# Redesigning a nanobody against a DUF3572 family protein

Our target is a protein of the DUF3572 family from the Devosiaceae, and the sequence we have may be just one domain of it.

Target sequence: MRRPMRVKLSLMCERNETLVLADAGIDYLASDPGELSLFLGATGYDVQGFRDALGSEELARAVLDYFASNEPVLLAMCANRGISVARFMGCWHANNRTM

The site is largely helical. One stretch runs from target N16 to L36 and includes the acidic D23 and D27. Another, around F50 and R51, leads into a loop at L54, G55 and S56, and R81 also lies at the site. Our binder is a nanobody of 115 residues, numbered sequentially along the chain rather than by an antibody scheme.

Starting design: EVQLVESGGGLVQTGDSLRLSCAASGSLEDIFGMAWFRQAPGKQRELVARVYSNGRQFYADFAKVRFTISRDTAKQTVYLQMSSLRPEDTAVYYCAVHLLFETYWGQGTQVTVSS

Modelled complex:
């Protein structure tokens, strides 16, 4: 007898998980002037806009997109912050699958 | 230059509450955020809670229900109210003050929760 297959219903990364991963990325960016400058250039934020957006879901998604699109930086941040690359990319993929 | 002094740690029993304090002094004009981190023996330092300069707060999943971060701007002090403490909360708790590109750390305060 074969066991029934469970269908996973969630196709999205949980909101708090997105915020948790983004916070680690923000902390990394805030400690590295060169990388922060590149992030601001890529996203169109200026410094004040970045400060105003801290903790928002909009910024959190932008941060995840930045790291997901920049593998060497993602690997460095994940190693620095003790985050599994698979965990990060899994959340990013879940958030970007739902178009 | 910024100096941080943590206090409020100690030995408590499961179910107890503690309030940690972190008094900051020095050049604090461009604070980006203030946070509490913790580190248990043999583990990496992990964020507990953060309050950004814009007032938004953020909590790790394990802290979301049981812990509250707050800031008294007049006293330049950040607090962590911990309730319903469990043995797994045993760690050294560190205060951090983030300026852009600089992070200042306190020396840490030990919290030990016995069963």
């Amino acid at each position: 007898m074969r066991r029934p297959m469970r269908v996973k219903l969630s196709l999205m990364c949980e909101r708090n998980e997105t915020l948790v991963l983004a916070d680690a990325g923000i902390d990394y960016l805030a400690s590295d002037p060169g990388e922060l400058s590149l992030f601001l250039g890529a996203t169109g934020y200026d410094v004040q806009g970045f400060r105003d957006a801290l903790g928002s879901e909009e910024l959190a998604r932008a941060v995840l997109d930045y790291f997901a699109s920049n593998e060497p930086v993602l690997l460095a941040m994940c190693a620095n912050r003790g985050i599994s690359v698979a965990r990060f990319m899994g959340c990013w993929h879940a958030n970007n699958r739902t178009m | 230059e910024v100096q941080l002094v943590e206090s409020g740690g100690g030995l408590v029993q499961t179910g107890d509450s503690l309030r940690l304090s972190c008094a900051a002094s020095g050049s604090l004009e461009d604070i980006f955020g203030m946070a509490w981190f913790r580190q248990a023996p043999g583990k990496q330092r992990e964020l507990v809670a953060r309050v950004y300069s814009n007032g938004r707060q953020f909590y790790a999943d394990f802290a979301k229900v049981r812990f509250t971060i707050s800031r008294d701007t007049a006293k330049q002090t950040v607090y962590l109210q911990m309730s319903s403490l469990r043995p797994e909360d045993t760690a050294v708790y560190y205060c951090a003050v983030h300026l852009l590109f600089e992070t200042y750390w306190g020396q840490g305060t030990q919290v030990t929760v016995s069963s």

Every structure and binding effect here is computed, not measured. We compare each mutant with the best design so far, beginning with this one.

## 1. R50D

With R50D in place, the binder is predicted to fall far behind the starting design. Binder R50, in CDR2, forms a salt bridge with target D23. Aspartate brings a negative charge to that acidic spot, and the mutant has no reliable pose. Repulsion is a reasonable guess, and we keep arginine.

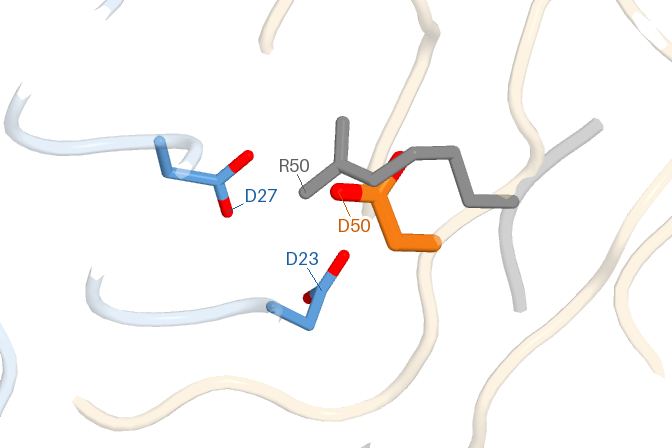
R50D near target D23 and D27, with the old side chain gray, the new one orange and target residues blue. Each close-up shows one of several predicted models, with close polar atoms joined by dashes; a bond that most other predictions lack is treated as absent in the text.

## 2. H98Y

H98Y makes the binder bind worse in the prediction. Binder H98, in CDR3, only grazes target D27. With tyrosine we get no trustworthy placement on the target. Perhaps the larger ring does not fit, but we cannot tell, and histidine stays.

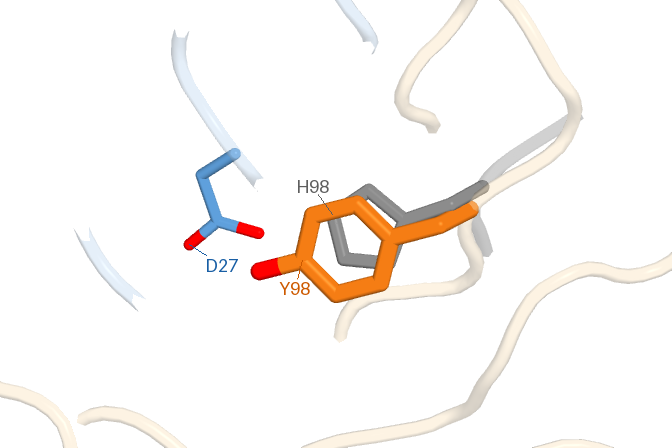
H98Y beside target D27.

## 3. F101R

Our calculations indicate that F101R is about neutral toward complex formation. Binder F101, in CDR3, lies against target A30, D32, P33 and L36, with a backbone-to-backbone hydrogen bond to A30. Arginine retains only the packing on P33, and binder L100 loses touch with target L36. The contacts do not explain why this costs so little. With nothing gained, we keep phenylalanine.

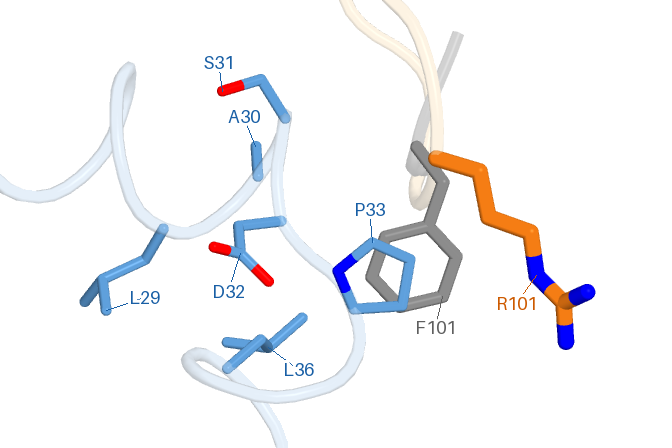
F101R with target A30, D32, P33 and L36.

## 4. F101E

What F101E does, basically, is reduce predicted binding. In place of the ring resting on target P33 and L36 we have a carboxylate, and the pose becomes uncertain. Since arginine is tolerated here, the negative charge may be the trouble, with target D32 close by. We set it aside.

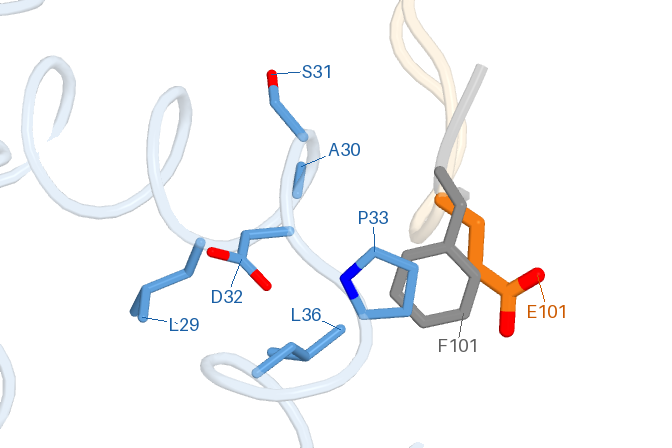
F101E with target A30, D32, P33 and L36.

## 5. T103K

After T103K, the predicted affinity for the target is much higher. Binder T103, in CDR3, has no lasting contact with the target. Lysine is longer and positively charged, and it reaches target D27 to form a salt bridge. That gain apparently outweighs sitting near the like charge of target R81. This mutant becomes the best design so far, and we carry K103 forward.

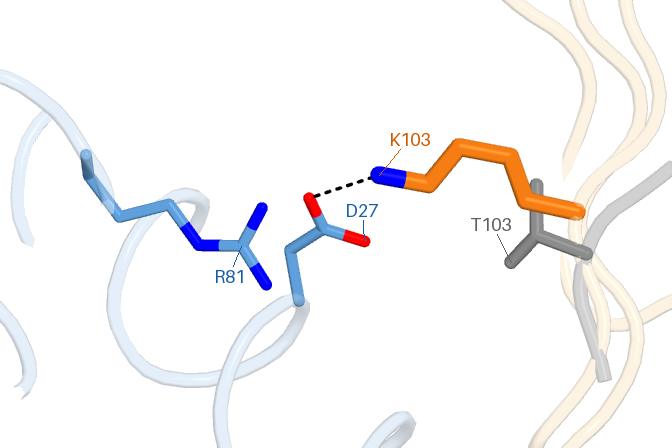
T103K with target D27 and R81.

## 6. R50F

With R50F in place, the modelled binder badly underperforms the best design so far. Binder R50 both packs against target D23 and pairs with its charge. Phenylalanine offers bulk but nothing to satisfy a carboxylate, and no dependable pose emerges. So removing the positive charge seems harmful even without reversing it. Arginine stays.

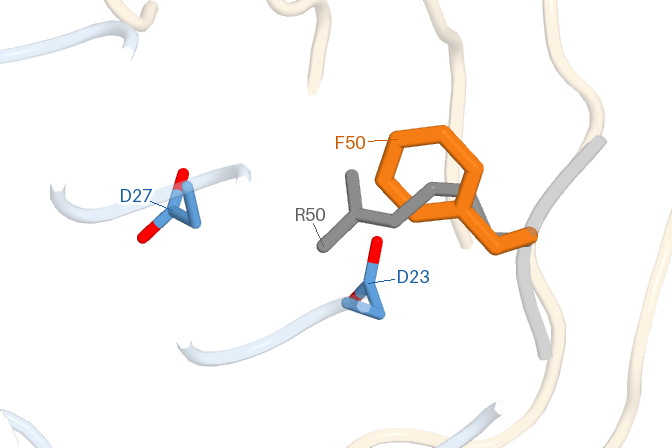
R50F near target D23 and D27.

## 7. H98L

H98L gives a binder that is expected to bind better. Where histidine scarcely meets target D27, leucine packs against D27 and A30. The neighbors adjust too: binder F32 gains packing on target F50 and R51, and binder R50 adds a salt bridge to D27, while binder L100 and F101 stop packing on A30.

Given the tyrosine result, a compact aliphatic side chain probably fits this helix surface better than a ring. Our best design so far now carries T103K+H98L.

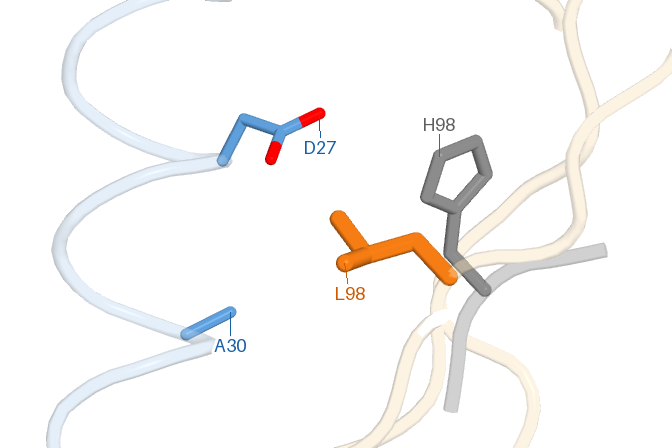
H98L with target D27 and A30.

## 8. F101I

Our calculations indicate that F101I strongly disfavors complex formation. Isoleucine keeps the backbone hydrogen bond to target A30 and the packing on P33, but gives up the ring's contacts with D32 and L36. Binder K103 also stops packing on target D27.

Lost packing alone is a poor explanation, since arginine loses it too. Branching next to the backbone may strain CDR3, though that is conjecture. We keep phenylalanine.

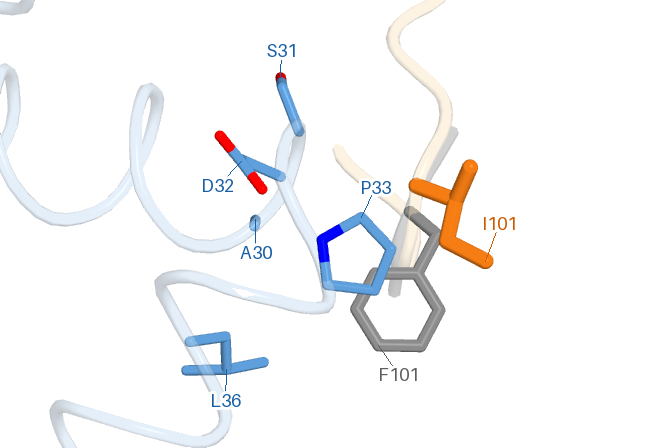
F101I with target A30, D32, P33 and L36.

## 9. R56H

What R56H does is sharply cut predicted binding. Binder R56, in CDR2, hydrogen-bonds to the backbone of target D52 and L54 and lies along G55 and S56. Histidine bonds to the backbone of L54 and G55 instead and still packs on G55, but loses D52 and S56. Binder F58 also loses target L19.

Arginine's reach and hydrogen-bond donors likely suit the backbone carbonyls where this helix ends, so we retain it.

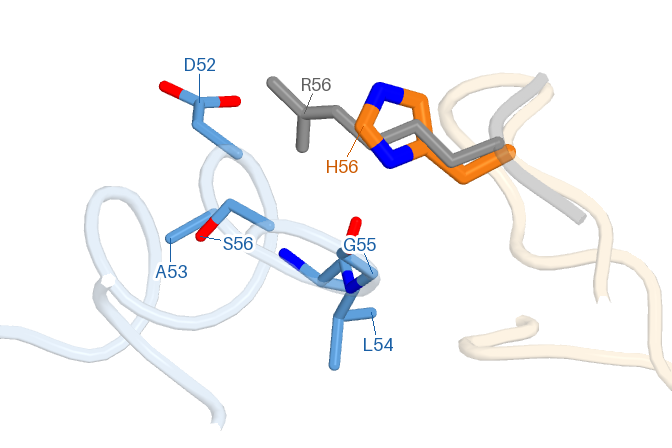
R56H with target D52, L54, G55 and S56.

## 10. R50K

After R50K, the computed affinity is much lower. Now, lysine preserves the salt bridges to target D23 and D27. What goes is arginine's packing on D23, along with binder L98's packing on D27 and A30. Binder L100 and F101 pick up contacts with target L36 and A30, respectively, which apparently do not compensate.

Charge alone, then, seems insufficient, and the broad, flat guanidinium group may matter too. We stay with arginine.

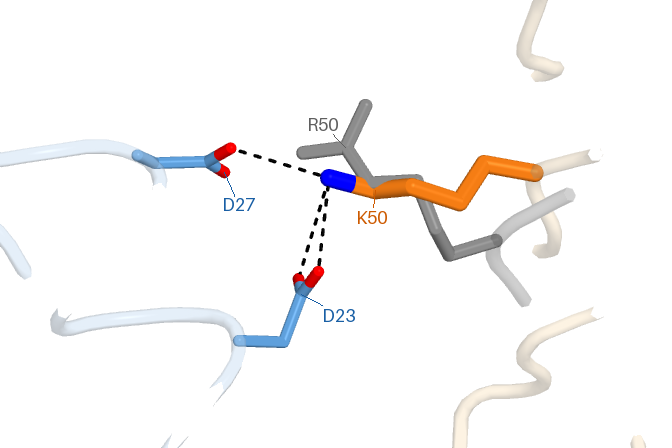
R50K with target D23 and D27.

## 11. R50P

With R50P in place, the binder is predicted to trail the best design so far. Proline makes no persistent target contact, so the salt bridges to D23 and D27 disappear. Binder F32, D61 and L98 lose contacts with target A30, N16 and D27, respectively, although binder F58 gains one with G55.

The missing charge pairing plausibly hurts, but the contacts do not tell us why proline costs less than lysine. Arginine remains.

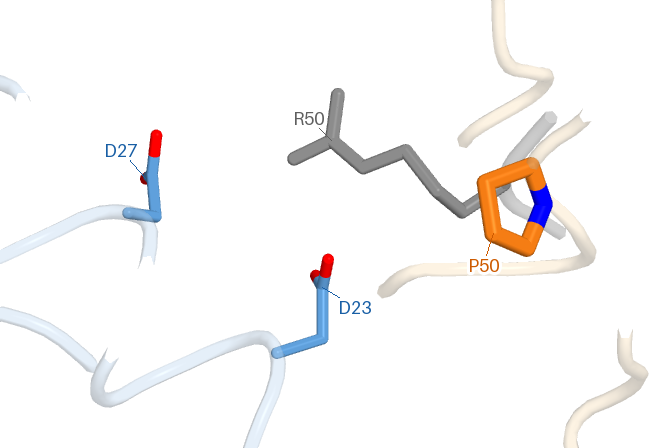
R50P near target D23 and D27.

## 12. F101N

F101N makes essentially no difference to predicted binding. Asparagine keeps the backbone hydrogen bond to target A30 and the packing on P33, and loses D32 and L36. Notice that isoleucine makes the same contacts and fares far worse, so these contacts cannot account for the difference. The ring seems dispensable, but the replacement brings no advantage and F101 stays.

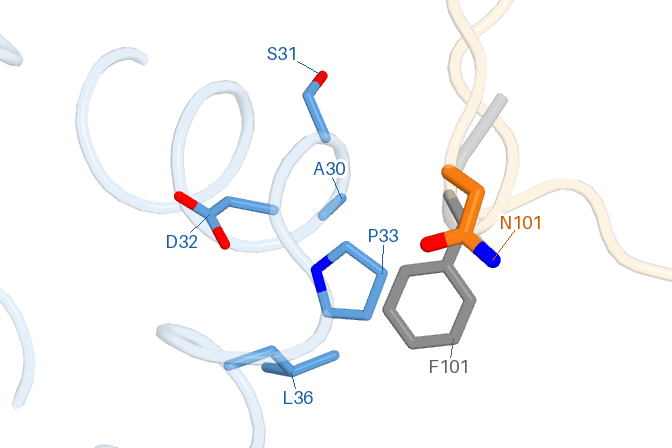
F101N with target A30, D32, P33 and L36.

## 13. Y52Q

Our calculations indicate that Y52Q heavily disfavors complex formation. Binder Y52, in CDR2, hydrogen-bonds to target D23 while its ring rests on L54 and G55. Glutamine can donate a hydrogen bond too, but it is shorter, flexible and has no ring, and the mutant cannot be placed with confidence. It probably fails to span helix and loop as tyrosine does, so we drop it.

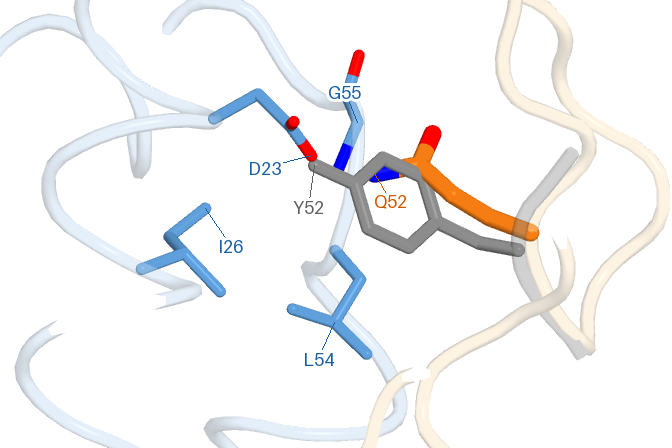
Y52Q, laid onto the earlier design's pose, with target D23, I26, L54 and G55.

## 14. Y52F

The effect of Y52F is a large drop in predicted binding. Here we remove only the hydroxyl. The ring still packs on target L54 and G55, but the hydrogen bond to D23 is gone, and binder R50 no longer packs on D23 either. Together with the glutamine result, this suggests that the position needs both ring and hydroxyl. We keep tyrosine.

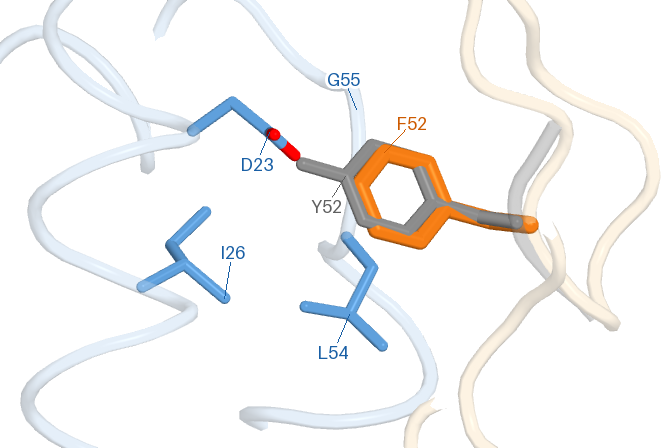
Y52F with target D23, I26, L54 and G55.

## 15. F32Y

After F32Y, the modelled affinity is far lower. Binder F32, in CDR1, packs against target A30, F50, R51 and L54. Tyrosine gains a hydrogen bond to target D27 and keeps A30 and L54, but leaves F50 and R51. Binder L98 loses its packing on D27 and A30, and K103 its packing on D27, while L100 and F101 gain some elsewhere.

The hydroxyl seems to draw the ring out of a mostly nonpolar seat and disturb its neighbors. So a new hydrogen bond can come with a net loss, and phenylalanine stays.

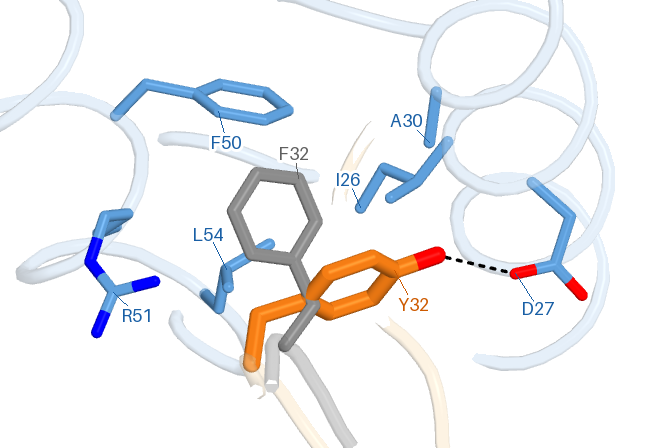
F32Y with target D27, A30, F50, R51 and L54.

## 16. K103D

With K103D in place, the binder is expected to underperform the best design so far. Binder K103 packs on target D27 and forms a salt bridge with it. Aspartate switches partners and pairs with target R81 instead. Either charge finds a partner, but D27 appears to be the more valuable, and a carboxylate nearby may also repel it. We keep lysine.

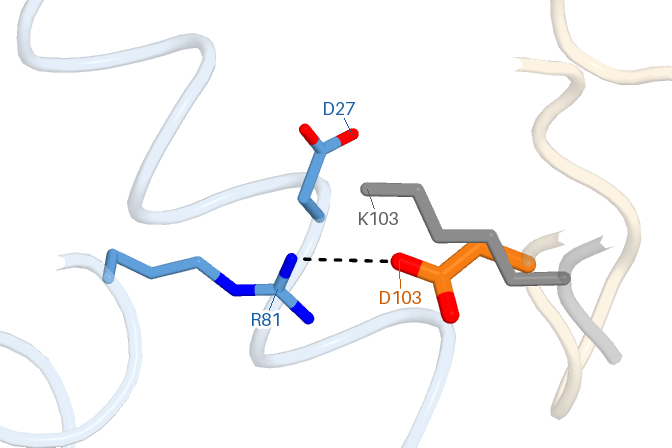
K103D with target D27 and R81.

## 17. F58L

F58L improves the binder's predicted binding. Binder F58, in CDR2, packs on target L19, V20 and D23, and leucine touches the same residues. Elsewhere, binder R56 stops packing on target S56 and F101 on target D32, while binder D61 moves away from the like-charged target E14.

The smaller side chain may sit more comfortably on the helix, but the contacts do not settle the reason. We carry this replacement forward.

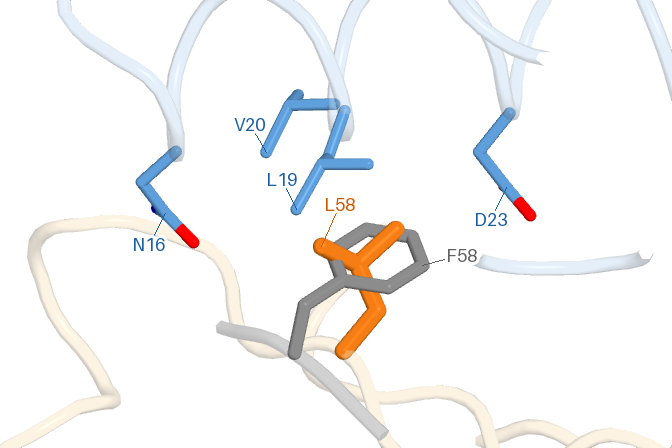
F58L with target N16, L19, V20 and D23.

## What this target wants

The best design overall is T103K+H98L+F58L. It is predicted to bind far better than the starting design, and its interface is modelled with confidence.

Final design: EVQLVESGGGLVQTGDSLRLSCAASGSLEDIFGMAWFRQAPGKQRELVARVYSNGRQLYADFAKVRFTISRDTAKQTVYLQMSSLRPEDTAVYYCAVLLLFEKYWGQGTQVTVSS

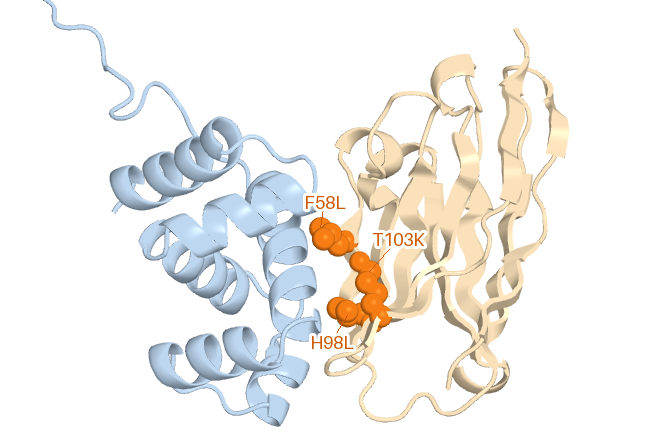
The whole final complex, with the target pale blue, the binder pale orange and side chains that differ from the start as orange spheres.

The predictions favor a binder organized around target D23 and D27. They favor arginine at binder position 50 to pair with both, tyrosine at 52 to bond to D23 while resting on the loop, and lysine at 103 to reach D27. Around that center, they prefer leucine at binder positions 58 and 98 against the helix, phenylalanine at 32 against target F50 and L54, and arginine at 56 to engage the target's backbone. Binder N54 also bonds to that backbone, though we have not varied it.

Binder position 101 is more permissive, accepting arginine or asparagine about as well as phenylalanine, but not glutamate or isoleucine. The predictions argue against acidic side chains at 50 and 103, tyrosine at 98 and histidine at 56. They also warn against swaps that merely look conservative: lysine at 50, phenylalanine at 52 and tyrosine at 32 each cost a great deal of predicted binding.